# Designing a minibinder against an ArsR family regulator

The target, a bacterial transcriptional regulator of the ArsR family: MNQLINLFKAFSDLNRLRVLAALSQHEELCACQITELLAITPASVSRHMNILISAHLVESRKEGRWVYYRLNRQNKQVNELVNWVMREFENDPAATETKERMAEILQYTPESLCQKQRQTSCSHKK

The starting binder, 86 residues long: SRELIEKFAKEFIEYAKENHGVDVYIDYDDEDPNVVGFADEEGNAAYVELKEDGTVLIVNAWIGDKLEALYEDVDFEEYYEIMTAN

In silico complex, binder last:
């Protein structure tokens, strides 16, 4: 029962829906691409991703100095729910905005984007 | 509770300044009163969550390294090392 509640709590945020939509369209994304997509603090992004991981919607892997995320496709019933949620999300203007942002973001290598964000994050946020 | 996480944040920021000469500041957008995010001028970032069982989780925002301990057992040097892991 707690896992079902956590699953629905994980869906109940616009930024997490945008992440799920992006991961539905692009097999795997790094933390920096998601940070660029959401345009919120890296700490806030990390918290969102951990909520999705704890709900078993997303899994992560570390490669070198970077974390990469993808949808967890191991549970077929959860996959069907995710697919339904994503179809409903397509009706929201945020879904179109997310696709447009991802097209821009994917023009950069993950490595170049990650290095840029870590070098300048504090001085440009304020 | 909100009070405990704010106390943690104040003490952790003081620790970083006193022991490493680093200015850590709160940098977070979340609505959760048991969570705080940190950043420094070198681009390090992490979030901290106070869980219901009294444990304090820290997660590095970039590489996902993490550590968890009871609030009263927190070693700020270990938590600083997680935040600044690279």
């Amino acid at each position: 029962m707690n896992q079902l509640i956590n699953l629905f709590k994980a869906f109940s945020d616009l930024n997490r829906l945008r992440v799920l939509a992006a991961l539905s369209q692009h097999e795997e994304l790094c933390a920096c691409q998601i940070t660029e997509l959401l345009a919120i603090t890296p700490a806030s992004v990390s918290r969102h991703m951990n909520i999705l991981i704890s709900a078993h919607l997303v899994e992560s892997r570390k490669e070198g100095r970077w974390v990469y995320y993808r949808l967890n496709r191991q549970n077929k019933q959860v996959n069907e729910l995710v697919n339904w949620v994503m179809r409903e999300f397509e009706n929201d203007p945020a879904a179109t905005e997310t696709k447009e942002r991802m097209a821009e973001i994917l023009q950069y290598t993950p490595e170049s984007l990650c290095q840029k964000q870590r070098q300048t994050s504090c001085s440009h946020k304020k | 509770s909100r009070e405990l996480i704010e106390k943690f944040a104040k003490e952790f920021i003081e620790y970083a300044k006193e022991n490493h000469g680093v200015d850590v500041y709160i940098d977070y957008d979340d609505e959760d009163p048991n969570v705080v995010g940190f950043a420094d001028e070198e681009g390090n970032a992490a979030y901290v969550e106070l869980k219901e069982d009294g444990t304090v989780l820290i997660v590095n925002a970039w590489i996902g390294d993490k550590l968890e301990a009871l609030y009263e057992d927190v070693d700020f040097e270990e938590y600083y090392e997680i935040m600044t892991a690279n």

In the starting model, the binder's strands and loops meet a helical stretch of the target that carries Pro42, Ala43, Ser46, Arg47 and Asn50. The target's Lys62, Arg65 and Arg118 add positive charge elsewhere at the site.

Every structure here is predicted, and every effect is computed from the modelled interface rather than measured. Each round edits the binder and compares it with the reference, the best design so far. We begin with the starting design in that role.

## Round 1: Y25M

With Y25M, the binder is predicted to bind much more weakly. Its Tyr25, in the first strand, only grazes the target's Cys122, yet with a flexible methionine there the complex cannot be modelled reliably. So faint a contact does not explain the loss, and the reference stands.

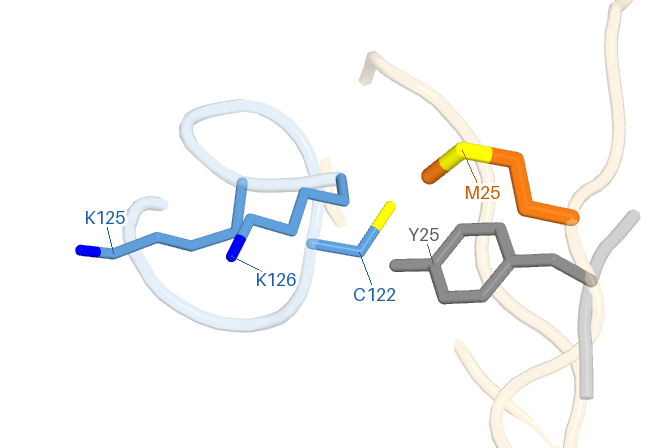
Y25M near the target's Cys122, Lys125 and Lys126, with the old side chain gray, the new one orange and target residues blue. The close-ups each come from a single predicted structure, whose polar contacts are dashed; the text goes by what most predictions agree on, which may be fewer bonds.

## Round 2: D40V/E42D/D65M

D40V/E42D/D65M gives a poorer predicted binder and is set aside. In the binder's fifth strand, Asp65 forms a salt bridge with the target's Lys62, which neutral methionine cannot replace. Binder positions 40 and 42 lose marginal contacts with the target's Cys122, though Asp42 still brushes its Arg118.

Elsewhere the binder gains contacts with the target's Pro42, Ser46 and Asn50, while its first strand loses some. The missing salt bridge is a plausible cause, but these edits cannot be separated.

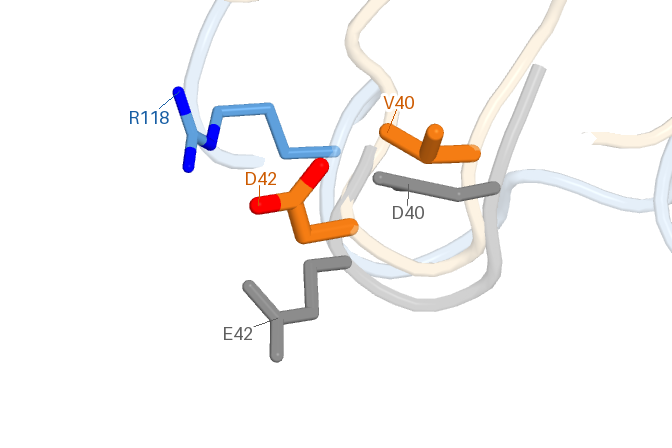
E42D and D40V, with the target's Arg118.

## Round 3: F38H/D40A/N60S

Together, F38H/D40A/N60S are predicted to be very harmful, so we keep the reference. The binder's Phe38, Asp40 and Asn60 are strand residues that lie just within reach of the target's Ala43, Cys122 and Ser46, respectively. The variant has no dependable binding pose, and those slight contacts point to no single culprit.

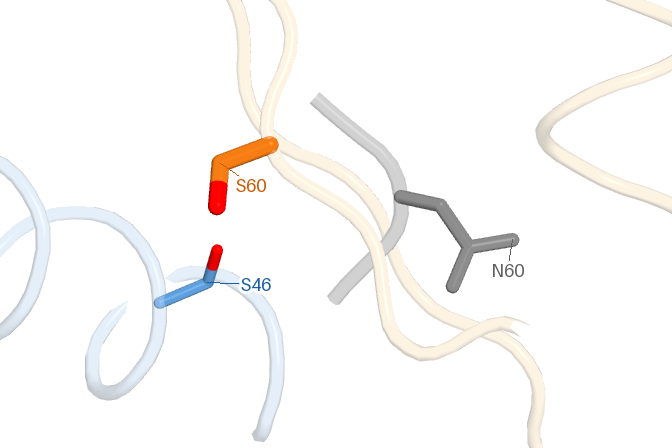
N60S overlaid on the earlier pose, beside the target's Ser46.

## Round 4: A39Y

A39Y makes a far poorer predicted binder and is dropped. Ala39, in the binder's second strand, has no consistent contact with the target. Replacing its methyl group with a large ring leaves the binder's placement uncertain, for reasons the contacts do not reveal.

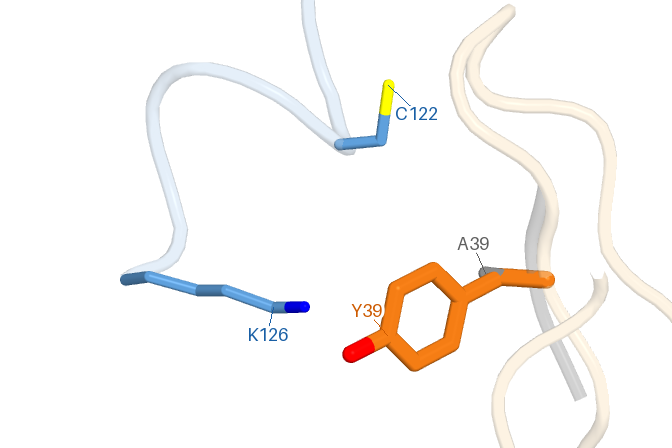
A39Y overlaid on the earlier pose, with the target's Cys122 and Lys126.

## Round 5: G37A/E49Q/K66P

The G37A/E49Q/K66P variant is predicted to bind much more weakly, and the reference stays. The binder's Glu49 pairs with the target's Arg47, and glutamine removes the charge behind that pairing. The binder's Gly37 only skims the target's Ala43, while its Lys66 makes no lasting contact.

All three sit in strands, where proline often disrupts backbone hydrogen bonding. With no reliable pose to inspect, we cannot say which edit is responsible.

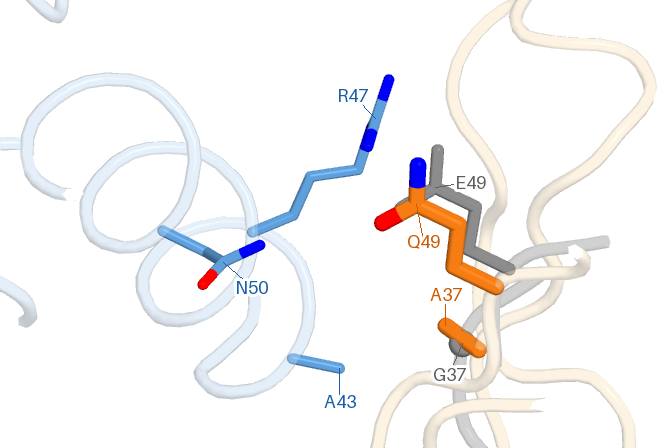
E49Q and G37A, with the target's Ala43, Arg47 and Asn50.

## Round 6: D32N

D32N is predicted to be strongly harmful and is not kept. From a binder loop, Asp32 makes a salt bridge with the target's Arg47. Asparagine has nearly the same shape but no charge, and the model no longer settles on a pose. This suggests that negative charge from this loop helps anchor the binder.

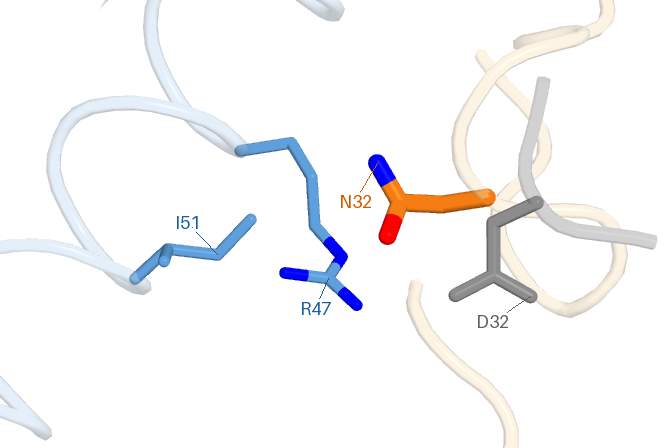
D32N overlaid on the earlier pose, near the target's Arg47 and Ile51.

## Round 7: A61W

With A61W we get a much poorer predicted binder, so alanine stays. The binder's Ala61 sits in a loop, resting against the target's Pro42. Tryptophan yields no trustworthy pose, probably because a spot that suits a methyl group has no room for two fused rings.

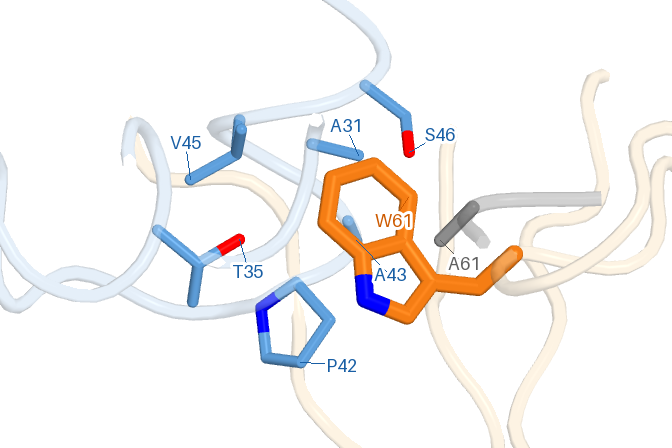
A61W among the target's Ala31, Thr35, Pro42, Ala43, Val45 and Ser46.

## Round 8: F38R

F38R is predicted to weaken binding sharply and is discarded. The binder's Phe38 hardly reaches the target's Ala43, yet arginine leaves the binding mode unresolved. Both variants that replace this phenylalanine fare badly, so its hydrophobic ring may support the binder's own fold.

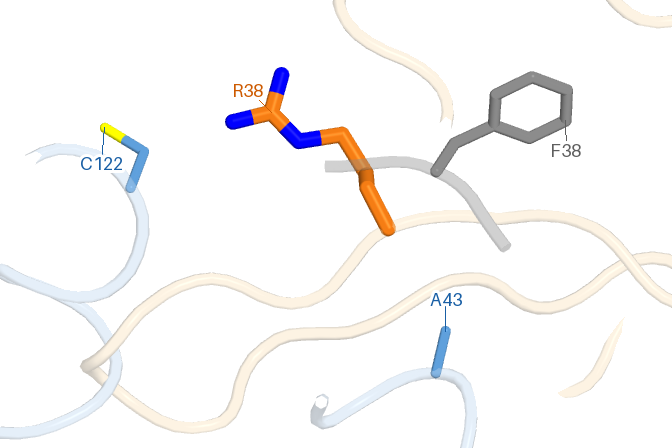
F38R overlaid on the earlier pose, with the target's Ala43 and Cys122.

## Round 9: A46M

The binder carrying A46M is predicted to bind far more weakly, leaving the reference unchanged. Ala46, in its third strand, makes only glancing contact with the target's Ala43, and methionine gives no convincing complex. The longer side chain may disturb the binder's internal packing, but the contacts offer no explanation.

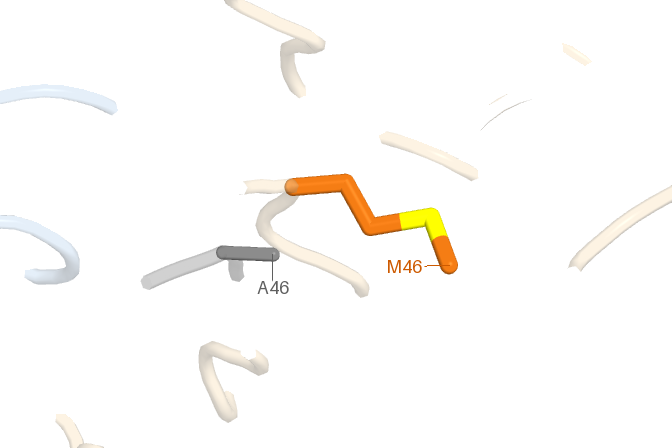
A46M, with no target residue close enough to draw.

## Round 10: A45Y

A45Y is predicted to be very harmful, and we leave it behind. The binder's Ala45, also in the third strand, lies at the edge of contact with the target's Pro42. With tyrosine, no clear pose emerges. As at binder position 61, a large ring may crowd the approach to that proline.

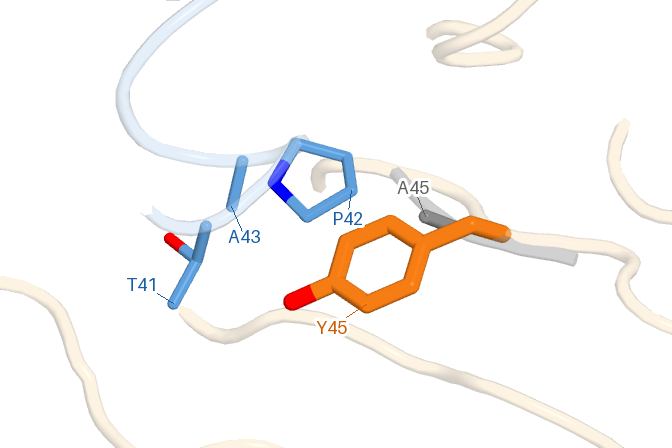
A45Y beside the target's Thr41, Pro42 and Ala43.

## Round 11: Y47F

Y47F is predicted to bind more tightly and becomes the reference. From the binder's third strand, Tyr47 lies against the target's Ala43, Ser46, Arg47 and Asn50, and hydrogen bonds to Asn50. Phenylalanine gives up that bond and the Ala43 contact, but still covers the other three residues.

The ring therefore seems to be the useful part. A partly buried hydroxyl has to shed water, and its hydrogen bond may not repay that cost here.

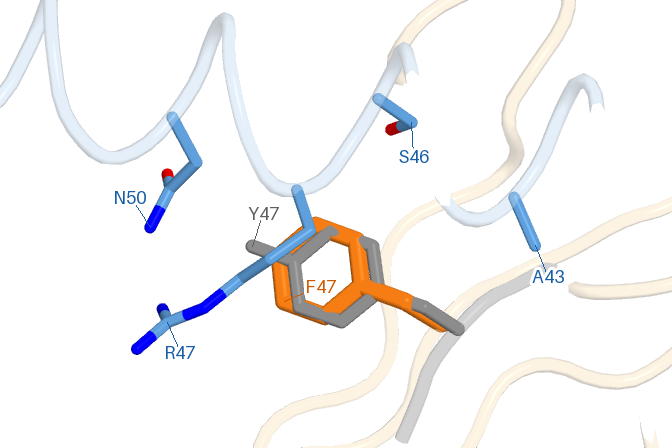
Y47F against the target's Ala43, Ser46, Arg47 and Asn50.

## Round 12: A39Y/E49Q/I63T

A39Y/E49Q/I63T produces a better predicted binder, and all three edits carry forward. The binder's new Tyr39 hydrogen bonds to the target's Thr41 and sits against its Ala43. In a binder loop, the smaller, more polar Thr63 keeps isoleucine's packing on the target's Lys62 and Arg65.

The binder's Gln49 loses the salt bridge to the target's Arg47 and only brushes its Asn50. The binder's Asp32 also lets go of that arginine, but its Asp29 and Glu31 take over the pairing.

No single edit can claim the gain. A39Y and E49Q both appeared in much poorer predicted binders earlier, a reminder that an edit's effect can depend on the sequence around it.

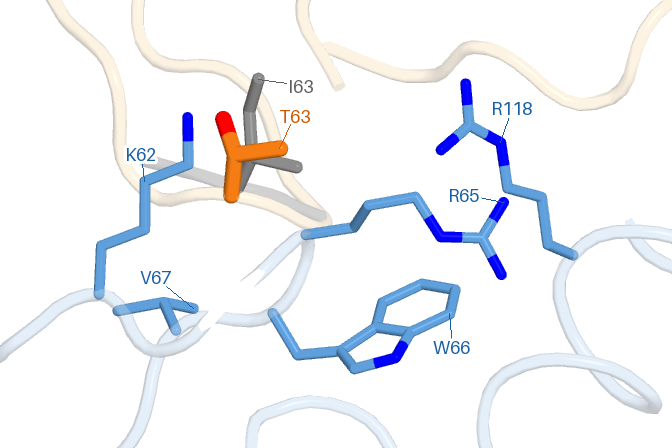
I63T with the target's Lys62, Arg65, Trp66, Val67 and Arg118.

## Round 13: I26F

I26F is predicted to be helpful and joins the reference. Neither isoleucine nor phenylalanine at this position in the binder's first strand keeps contact with the target, so the effect is probably indirect, perhaps through packing within the binder.

The polar contacts do rearrange. The binder's Asp32 replaces its Asp29 and Glu31 as the salt-bridge partner of the target's Arg47, and its Gln49 hydrogen bonds to the same arginine. The binder's Glu31 now pairs with the target's Arg16.

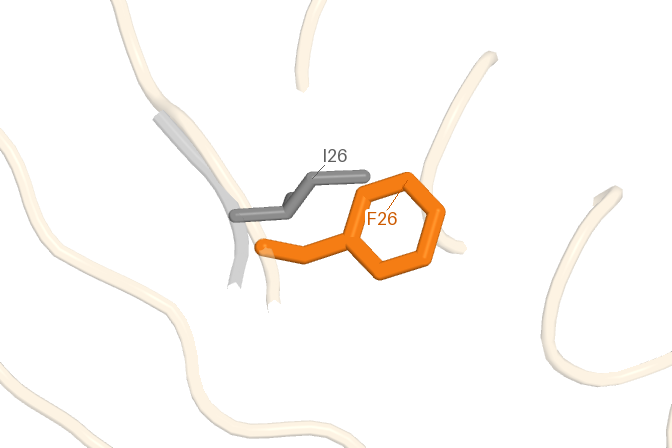
I26F, with no target residue near enough to show.

## Round 14: W62V

W62V is predicted to bind much more weakly, so tryptophan stays. In the reference, the binder's Trp62 reaches from a loop to the target's Pro42, Trp66, Gln117 and Arg118, and its backbone hydrogen bonds to the backbone of the target's Val67.

With valine, the binder adopts a different pose, in which this residue touches the target's Val67 and makes a backbone hydrogen bond to its Ser60. A small branched side chain apparently cannot span the surface that the indole ring covers.

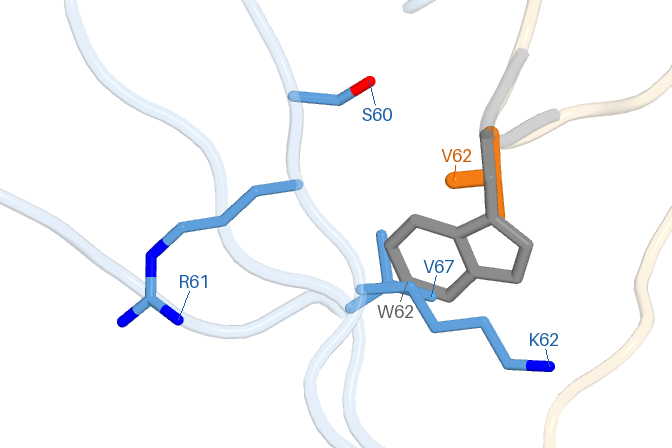
W62V with the old binder overlaid on the new pose, near the target's Ser60, Arg61, Lys62 and Val67.

## Round 15: Y39A

Y39A is predicted to be harmless, with no clear gain either, so the reference keeps its tyrosine. The binder's Tyr39 now rests on the target's Ser123, and alanine loses that contact. The ring appears dispensable in this background, which hints that the gain in round 12 owed more to E49Q, I63T or both.

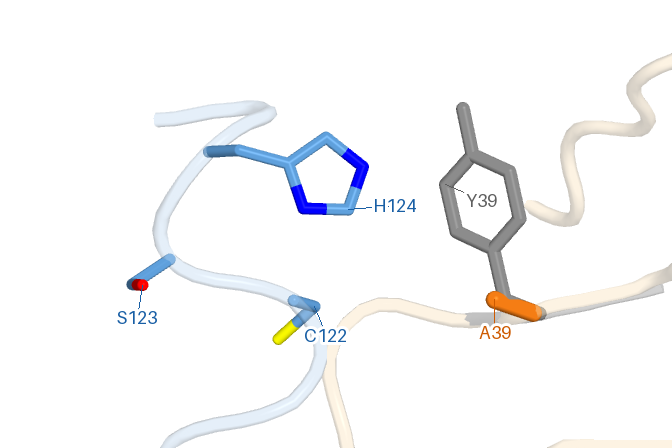
Y39A near the target's Cys122, Ser123 and His124.

## Round 16: F47E

F47E makes a far poorer predicted binder and is not adopted. The binder's Phe47 covers the target's Ser46, Arg47 and Asn50. Glutamate still touches the first two and hydrogen bonds to Ser46, but it loses Asn50 and forms no salt bridge with the arginine. Elsewhere, the binder's Tyr39 regains its hydrogen bond to the target's Thr41.

Phenylalanine, tyrosine and glutamate together suggest that this patch rewards a broad nonpolar face more than a hydrogen bond.

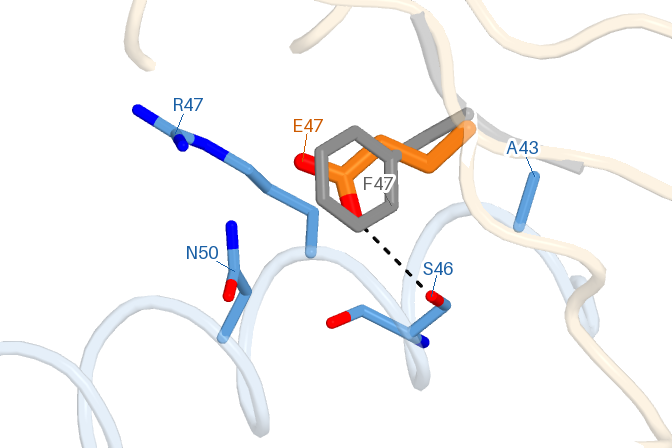
F47E against the target's Ala43, Ser46, Arg47 and Asn50.

## The final design

The best design overall comes from round 13 and carries I26F/A39Y/Y47F/E49Q/I63T. It is predicted to bind much more tightly than the starting design, and its interface is modelled with confidence.

Its sequence: SRELIEKFAKEFIEYAKENHGVDVYFDYDDEDPNVVGFYDEEGNAAFVQLKEDGTVLIVNAWTGDKLEALYEDVDFEEYYEIMTAN

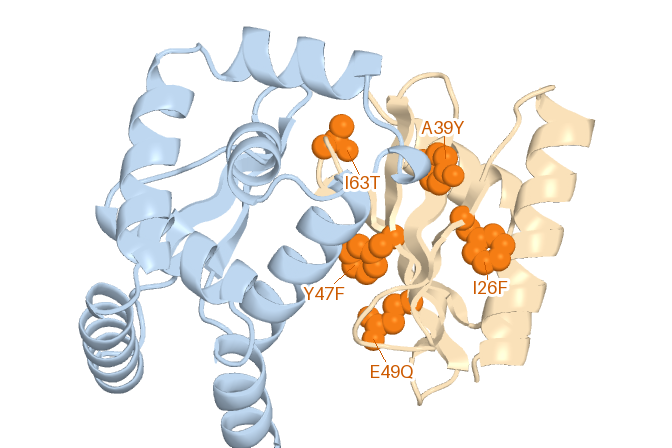
The whole final complex, with the target pale blue, the binder pale orange and the side chains that differ from the start as orange spheres.

## What this target wants from a binder

The predictions favor two aromatic anchors on the binder: phenylalanine at position 47, lying across the target's Ser46, Arg47 and Asn50, and tryptophan at 62, spanning its Pro42, Trp66, Gln117 and Arg118.

Around them, the models favor acidic partners for the target's basic residues. The best-supported case is the binder's Asp32 with the target's Arg47, where the binder's neutral Gln49 adds a hydrogen bond. The binder's Glu31, Asp65 and Asp27 pair with the target's Arg16, Lys62 and Lys126, respectively, though none is tested alone.

Away from direct packing on the target, the predictions favor phenylalanine at binder positions 26 and 38 and tyrosine at 25, while position 39 accepts tyrosine or alanine in the final background. They argue against bulk at binder positions 45 and 61 near the target's Pro42, a longer side chain at 46, a neutral amide at 32, an acid at 47 and a small side chain at 62.